Side-chain replacements in a minibinder against dTDP-4-dehydrorhamnose reductase

The target is dTDP-4-dehydrorhamnose reductase from Phyllobacteriaceae.

Target sequence: MKILVTGMNGQLARSLAARAQGGGIELVLAGRPELDLENPLTFAPILKSVAPHMVINAAAHTGVDQQEDEPQRAFRINAEAPAELARLTRLAAIPIIQVSTDYVFDGKSSEPYVESDGPNPQTVYGRSKLAGEQAVRSENPDHLAVRTAWVFSRYGRNFVKTILSAAQKRKRLQVVVDQFGNPTEAHDLADGLLAAARFWRDHQGFPQGLYHLAGQGRASWYEVARQVLEVSKAMGGPIAEVEPIVSDQWVAKALRPANSELNSERFANDFGYSAGDWPDRVSCVVGNLIKDSVIGQDTQEADRVSVAPQFSKPTDEAV

Starting binder sequence: SEEDFSEEELRRIREIALERVKQGDLYVGLIRKGDYIYRVFAYEKDGKLQVFILRLPDPYRRR

Predicted complex (target, then binder):
Amino acid sequence: MKILVTGMNGQLARSLAARAQGGGIELVLAGRPELDLENPLTFAPILKSVAPHMVINAAAHTGVDQQEDEPQRAFRINAEAPAELARLTRLAAIPIIQVSTDYVFDGKSSEPYVESDGPNPQTVYGRSKLAGEQAVRSENPDHLAVRTAWVFSRYGRNFVKTILSAAQKRKRLQVVVDQFGNPTEAHDLADGLLAAARFWRDHQGFPQGLYHLAGQGRASWYEVARQVLEVSKAMGGPIAEVEPIVSDQWVAKALRPANSELNSERFANDFGYSAGDWPDRVSCVVGNLIKDSVIGQDTQEADRVSVAPQFSKPTDEAV
Amino acid sequence: SEEDFSEEELRRIREIALERVKQGDLYVGLIRKGDYIYRVFAYEKDGKLQVFILRLPDPYRRR
Repeated sequence: MKILVTGMNGQLARSLAARAQGGGIELVLAGRPELDLENPLTFAPILKSVAPHMVINAAAHTGVDQQEDEPQRAFRINAEAPAELARLTRLAAIPIIQVSTDYVFDGKSSEPYVESDGPNPQTVYGRSKLAGEQAVRSENPDHLAVRTAWVFSRYGRNFVKTILSAAQKRKRLQVVVDQFGNPTEAHDLADGLLAAARFWRDHQGFPQGLYHLAGQGRASWYEVARQVLEVSKAMGGPIAEVEPIVSDQWVAKALRPANSELNSERFANDFGYSAGDWPDRVSCVVGNLIKDSVIGQDTQEADRVSVAPQFSKPTDEAV
Repeated sequence: SEEDFSEEELRRIREIALERVKQGDLYVGLIRKGDYIYRVFAYEKDGKLQVFILRLPDPYRRR
């Protein structure tokens, strides 16, 4: 089975390539200029030349704060591009998997969100991604939307790598303690999407059109930072103290939800797959980064880090 | 793009968009006009309806 994956340089696409070895799945990763989300004229030619059996749209504009100033561009990338991919995949009689976000929720629930909960996005990023979900559903009946949260990996830019890079330069870091979610390792997200792809191959359809898939266990950003630095210290990596701070809505352009937890039970029930526990996955990623001496790669943010709650950029990295 | 539509067409698009947004729909619909397709998205912000009409060439049109 041949799968075209968008967002070729992102955490999820690179994780899919690493996890799809063997098992009758061939991945073709695509990015600019051959597949440019801001130029949908690029979509039909690459679909024709690759002739895939499925598309996974792992590409997005993930600069949550930046999008508040550029809502038209956010909708072009996060809504129109998925809609056109869904239209073209329908015309080719193939399925599409659309990766979405916890930002579709307002974050006011005291419980982890289930797929039947009504979305209420508060940011341009959340609104544009939800519009993309709705457009994909409307344009291709053979679709799957998968919402995830707090993606991290050894690849690209993410919160784990930001903390390690900041700890090389500072003895003391401030991290938000009152925002909660499910840290999700990109290899686990990839394994889940591959399980869904195999389900489609074997059954010629998905059981339902919408799922949550995130890492197991609740965390604050502060707790994630604590785990990162404890593993780093144990392995001879950077050392810093972490001070908890409360969020202040005056500090960020985009509102950050207080609760981003996603209930992933539907995904486990229908595909037989659950992601790993976040403390274990954070430890594995940090251990690999320290062992391989790759701290600082893709970390231009480290040069911008001061004592600020902005270490809580949960989706600034490409998905 | 709005410039490709008459004032009456734009008024109709905004009426439909408003009704869809009240139902929680941010994807309003797809319009074929000339050599182009247009997707319409909308949401409400601060009591004002935001509407995006995004033009694309129709990749299956032969003319």

Every structure and binding effect described here is computed, not measured.

The first variant puts tyrosine in place of Lys45 on the binder's second strand, glutamate in place of Arg55 on its third, and tryptophan in place of Pro59 in the following loop. Lys45 lies near the like-charged target Arg127, Arg55 grazes target Arg76, and Pro59 grazes target Glu84 and Arg87. According to the prediction, these replacements make the binder far worse at holding the target. No reliable pose emerges to show which is responsible, and the starting design remains the running best.

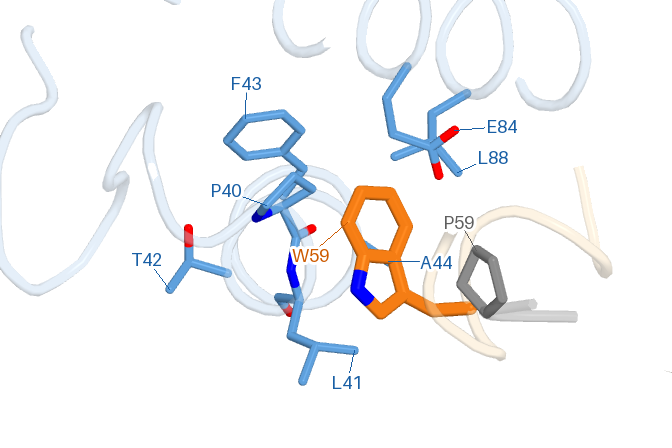
Tryptophan (orange) in place of Pro59 (gray), overlaid on the earlier pose, with target residues including Pro40, Leu41 and Glu84 in blue. These views use one predicted model apiece and draw its polar contacts as dashes; the text counts only contacts that most of the models share.

Next comes phenylalanine in place of Leu54, a third-strand residue resting against target Arg76 and Glu80. With this replacement, predicted binding gets far better. The ring keeps those partners and also reaches target Gln72 and Phe75, probably covering helical surface that leucine leaves exposed. Elsewhere, binder Asp58 gains a salt bridge to target Arg87, while binder Gly24 and Leu26 lose backbone hydrogen bonds to target Gln134. Phe54 is carried forward.

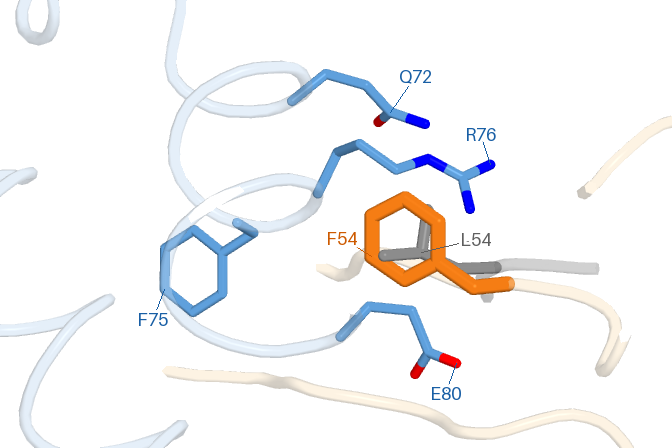
Phenylalanine in place of Leu54, with target Gln72, Phe75, Arg76 and Glu80.

One variant combines glutamate in place of Arg20 in the helix, isoleucine in place of Leu30 on the first strand, and tyrosine in place of Phe41 on the second. Arg20 has no lasting target contact, Leu30 brushes target Glu139, and Phe41 sits against target Phe75, Ala79, Glu80 and Ala131. The combination yields a looser predicted binder and is dropped. Tyr41 keeps the ring's contacts and hydrogen-bonds to Glu80, Glu20 and Ile30 stay clear of the target, and some neighboring packing is lost. No single replacement can be blamed.

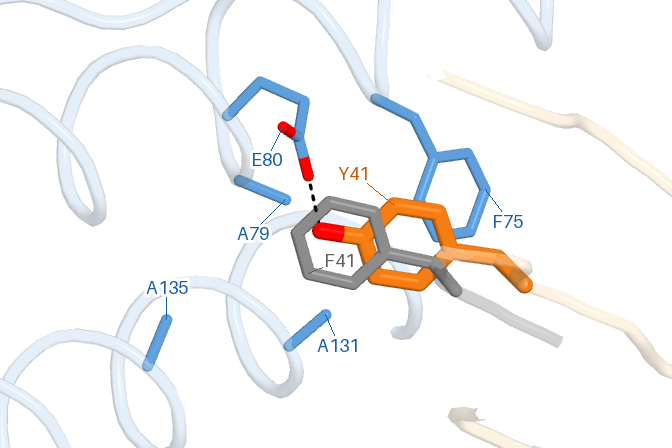
Tyrosine in place of Phe41, with target Phe75, Ala79, Glu80 and Ala131.

Tryptophan in place of Tyr43 alters a second-strand residue that leans on target Phe75 and Arg127. According to the prediction, this makes the binder far worse at holding the target, so tyrosine stays. Tryptophan touches the same residues, leaving the drop unexplained by contacts, though its larger ring may fit poorly.

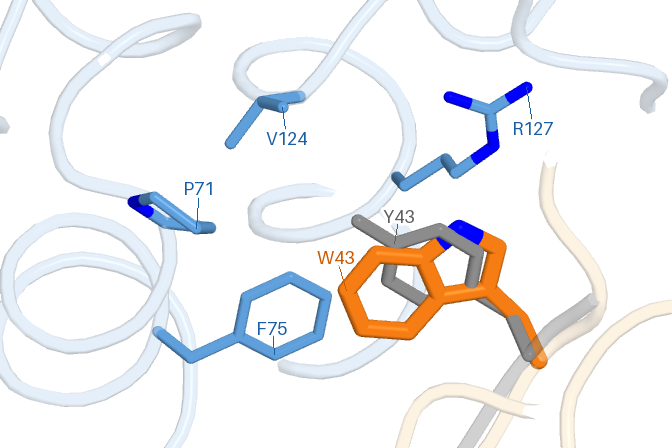
Tryptophan in place of Tyr43, with target Pro71, Phe75, Val124 and Arg127.

Valine in place of Leu56 shortens a third-strand side chain lying against target Arg87. Modelled binding stays about where it was, and the running best is unchanged. Valine still reaches Arg87, so the smaller hydrophobic group seems sufficient, even though binder Asp58 loses its salt bridge to that arginine.

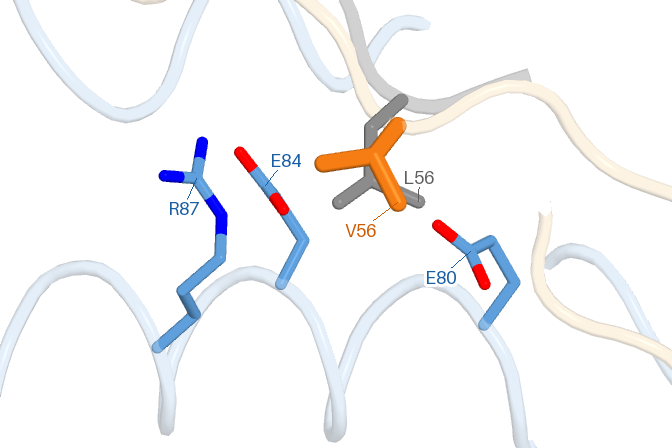
Valine in place of Leu56, with target Glu80, Glu84 and Arg87.

Glycine in place of Asp58 removes the loop carboxylate that pairs with target Arg87. Applied to this binder, it yields a design predicted to be roughly equivalent to the running best, and it is not kept. Glycine makes no persistent contact. The salt bridge probably contributes little, as is common where water competes for both charges.

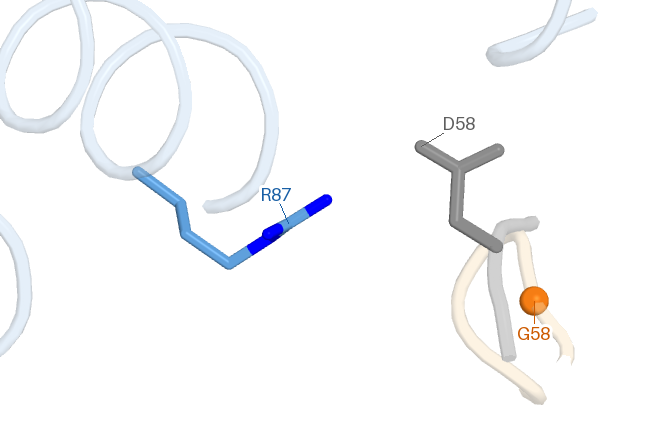
Glycine in place of Asp58, with target Arg87.

Another variant has methionine in place of Phe52, isoleucine in place of Phe54, and glycine in place of Arg63. On the third strand, Phe52 covers target Pro71, Gln72 and Phe75, and Phe54 spans target Gln72, Phe75, Arg76 and Glu80; the terminal Arg63 has no regular partner. By the prediction, the set makes the binder worse at holding the target, and it is dropped. Met52 keeps the old contacts and Gly63 stays free, but Ile54 reaches only Arg76 and Glu80, as leucine did. That shorter reach is a plausible cause, though not isolated here.

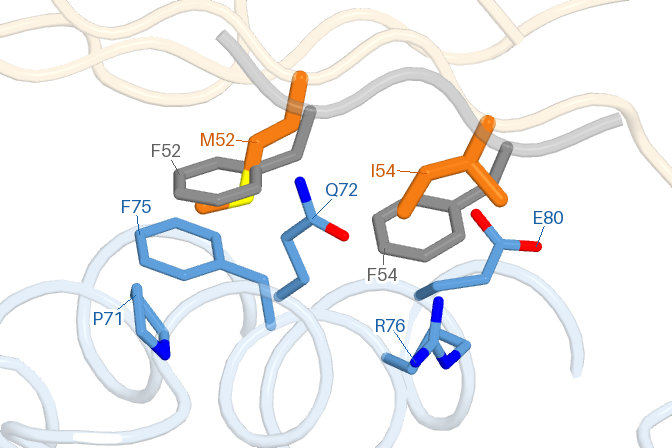
Methionine in place of Phe52 and isoleucine in place of Phe54, with target Pro71, Gln72, Phe75, Arg76 and Glu80.

Tyrosine in place of Phe54 adds a hydroxyl to the ring lying across target Gln72, Phe75, Arg76 and Glu80. Computed binding gets far worse, and phenylalanine stays. Tyr54 hydrogen-bonds to the backbone of Gln72 and still rests on the others. The new bond may not repay the cost of stripping water from the hydroxyl and making room for it.

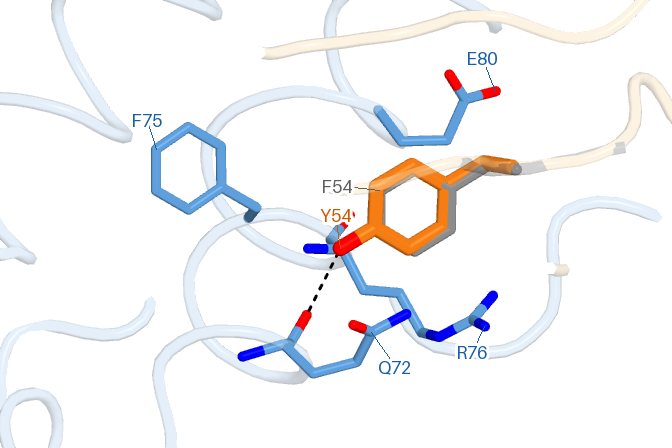
Tyrosine in place of Phe54, with target Gln72, Phe75, Arg76 and Glu80.

Glutamine in place of Phe54 offers the same target patch a flexible amide. This replacement yields a far looser binder in the prediction and is set aside. The binder can no longer be placed with confidence, so its contacts are unknown. Together with the other replacements here, this suggests a need for a broad, nonpolar face.

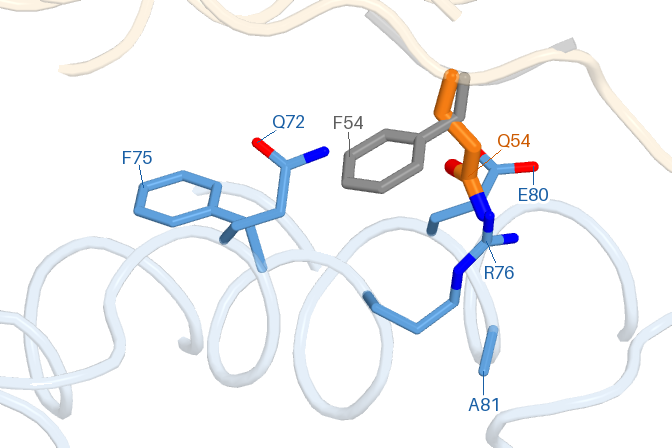
Glutamine in place of Phe54, overlaid on the earlier pose, with target Gln72, Phe75, Arg76 and Glu80.

Methionine in place of Phe41 exchanges the ring seated among target Phe75, Ala79, Glu80 and Ala131 for a flexible chain. According to the prediction, it makes the binder far worse at holding the target, and Phe41 is retained. The modelled binder adopts a different pose, with Met41 against target Met235 and Ser283. The ring therefore seems to help anchor the original site, where small alanines leave room for it.

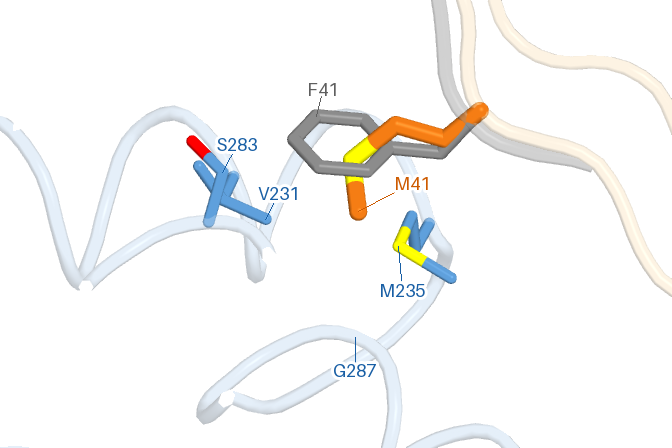
Methionine in place of Phe41, with the earlier binder overlaid on the variant's pose near target Met235 and Ser283.

Methionine in place of Leu26 changes a loop residue touching target Leu130 and Ala131. Here predicted binding stays about where it was, and leucine is kept. Methionine holds on to Ala131 and trades Leu130 for target Arg127 and Gln134, apparently an even exchange between similarly sized hydrophobic side chains.

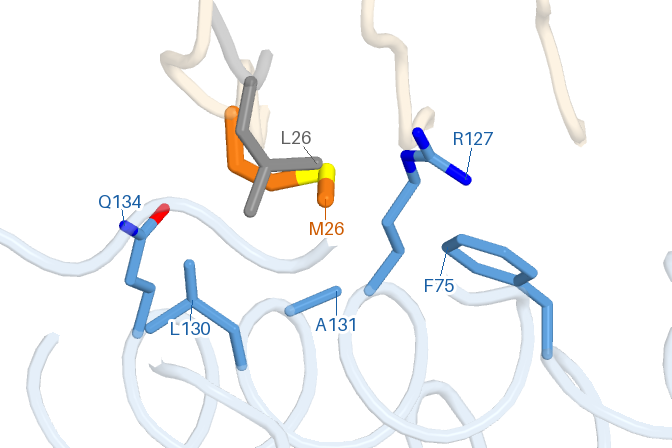
Methionine in place of Leu26, with target Arg127, Leu130, Ala131 and Gln134.

Isoleucine in place of Tyr43 removes the ring that meets target Phe75 and Arg127. Applied to this binder, it yields a tighter predicted binder, which becomes the running best. Isoleucine keeps both partners. Binder Gly24 and Leu26 regain their backbone hydrogen bonds to target Gln134, while some other contacts lapse, including the salt bridge from binder Asp58. A compact, beta-branched residue suits a strand and may let the nearby loop settle against the target.

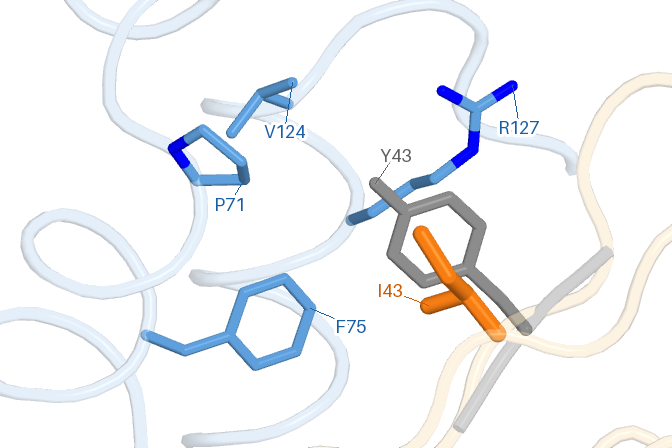
Isoleucine in place of Tyr43, with target Pro71, Phe75, Val124 and Arg127.

Valine in place of Leu56 is tried again in this background, where the leucine contacts target Pro40 and Glu84. According to the prediction, it makes the binder no better or worse at holding the target, and it is not kept. Valine only skims target Glu80, Glu84 and Arg87. Binder Pro57 may compensate by meeting Pro40 and forming a backbone hydrogen bond with Arg87.

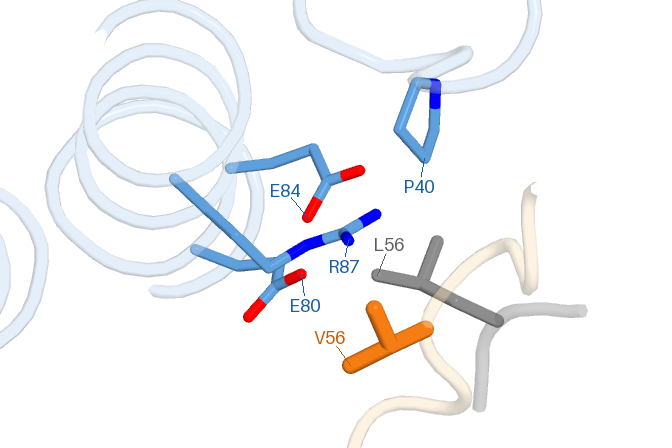
Valine in place of Leu56, with target Pro40, Glu80, Glu84 and Arg87.

The next variant has leucine in place of Ile43, lysine in place of Pro57 at the end of the third strand, and glycine in place of Tyr60 in the tail. Ile43 touches target Phe75 and Arg127, Pro57 target Leu41, and Tyr60 target Leu91. Expected binding stays about level, and the running best stands. Leu43 keeps the same partners, Lys57 only brushes Leu41, and Gly60 loses contact. The tail's packing seems dispensable, although opposing effects could cancel, since binder Lys45 also ceases to sit near the like-charged Arg127.

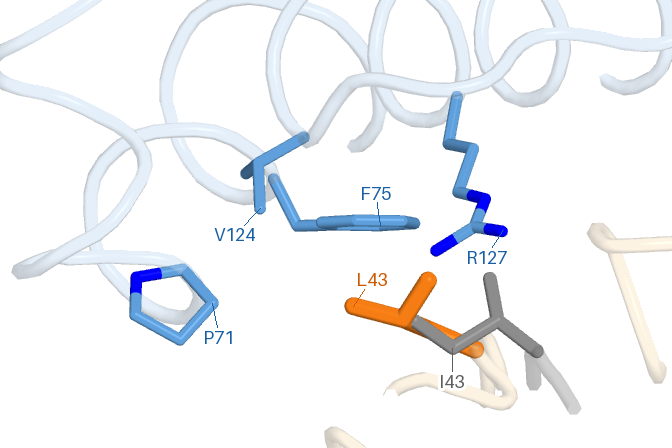
Leucine in place of Ile43, with target Pro71, Phe75, Val124 and Arg127.

Isoleucine in place of Asp25 comes together with isoleucine in place of Leu30 and tyrosine in place of Ile43. The loop residue Asp25 grazes target Gln134, Leu30 grazes target Glu139, and Ile43 rests on target Phe75 and Arg127. The combination yields a tighter modelled binder, and all three are carried forward. Each position keeps its contacts, and binder Arg39 adds packing against target Glu84, which explains little. Since tyrosine previously ranked below isoleucine at 43, the gain may come from position 25 or 30, perhaps through the binder's own conformation.

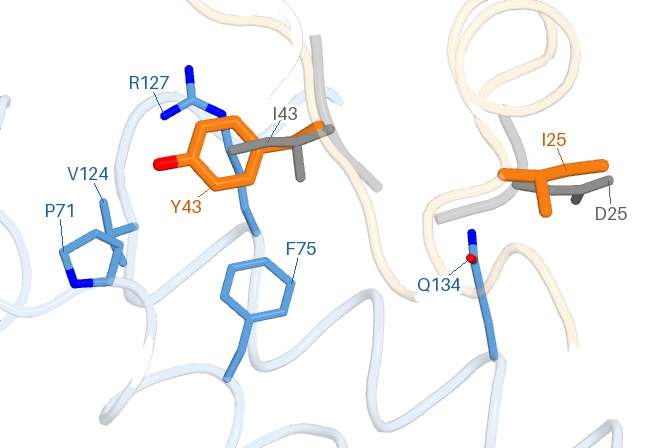
Tyrosine in place of Ile43 and isoleucine in place of Asp25, with target Phe75, Arg127 and Gln134.

Glycine in place of Ile25 removes a loop side chain in only light contact with target Gln134. According to the prediction, this makes the binder worse at holding the target, so isoleucine stays. Gly25 has no stable contact, and binder Gly24 and Leu26 lose their backbone hydrogen bonds to Gln134, although binder Val28 gains packing nearby. Consecutive glycines probably leave the loop too flexible to hold those bonds.

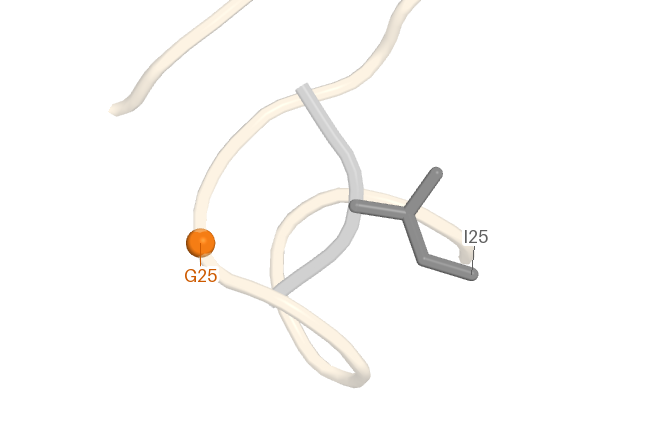
Glycine in place of Ile25, with the earlier binder overlaid on the variant's pose.

Tyrosine in place of Phe41 now appears alone, where the ring contacts target Phe75, Ala79, Glu80, Ala131 and Ala135. Predicted binding stays about where it was, and phenylalanine is kept. Tyrosine gains a hydrogen bond to Glu80 and gives up Ala135, possibly a balanced trade. The earlier loss with Tyr41 may thus reflect its companion replacements or that different background.

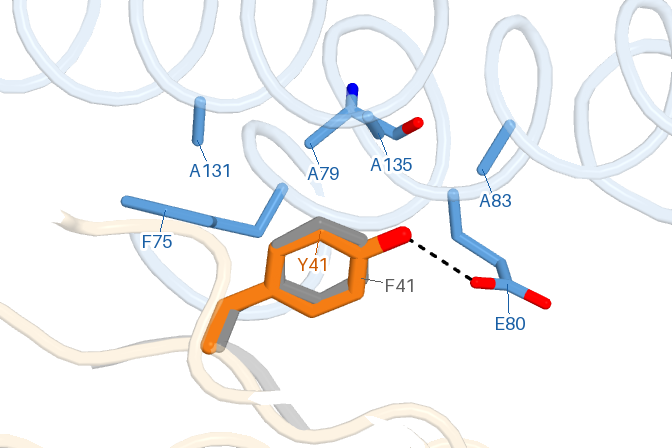
Tyrosine in place of Phe41, with target Phe75, Ala79, Glu80, Ala131 and Ala135.

The best design overall carries isoleucine in place of Asp25, isoleucine in place of Leu30 and phenylalanine in place of Leu54. It is predicted to bind far better than the start, with a confidently modelled interface.

Final binder sequence: SEEDFSEEELRRIREIALERVKQGILYVGIIRKGDYIYRVFAYEKDGKLQVFIFRLPDPYRRR

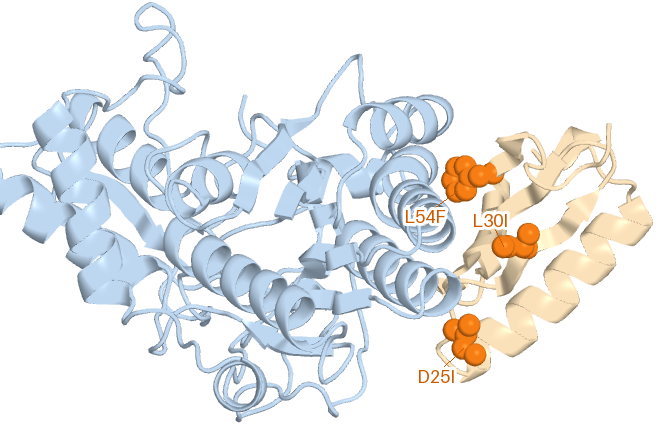
The final complex, with the target pale blue, the binder pale orange and side chains that differ from the start as orange spheres.

The predictions favor a binder whose sheet lays aromatic rings on the target's helices around Phe75. Binder position 54 does best with phenylalanine, far ahead of leucine, tyrosine and glutamine. Position 41 accepts phenylalanine or, in the final background, tyrosine, but methionine is to be avoided. Position 43 takes tyrosine or isoleucine, with isoleucine ahead in the direct comparison, while tryptophan is strongly disfavored. Binder Phe52 extends this surface, and binder Arg39 forms salt bridges with target Glu80, Glu84 and Glu139, though neither is varied alone.

Beside the sheet, the favored design holds target Gln134 through backbone hydrogen bonds from binder Gly24, Leu26 and Tyr27. That loop accepts leucine or methionine at 26 and prefers isoleucine to glycine at 25. Changes at binder positions 56, 57, 58 and 60 appear to matter little. Overall, the predictions reward well-fitted nonpolar packing at the center of the site more than an extra side-chain hydrogen bond or a salt bridge at its edge.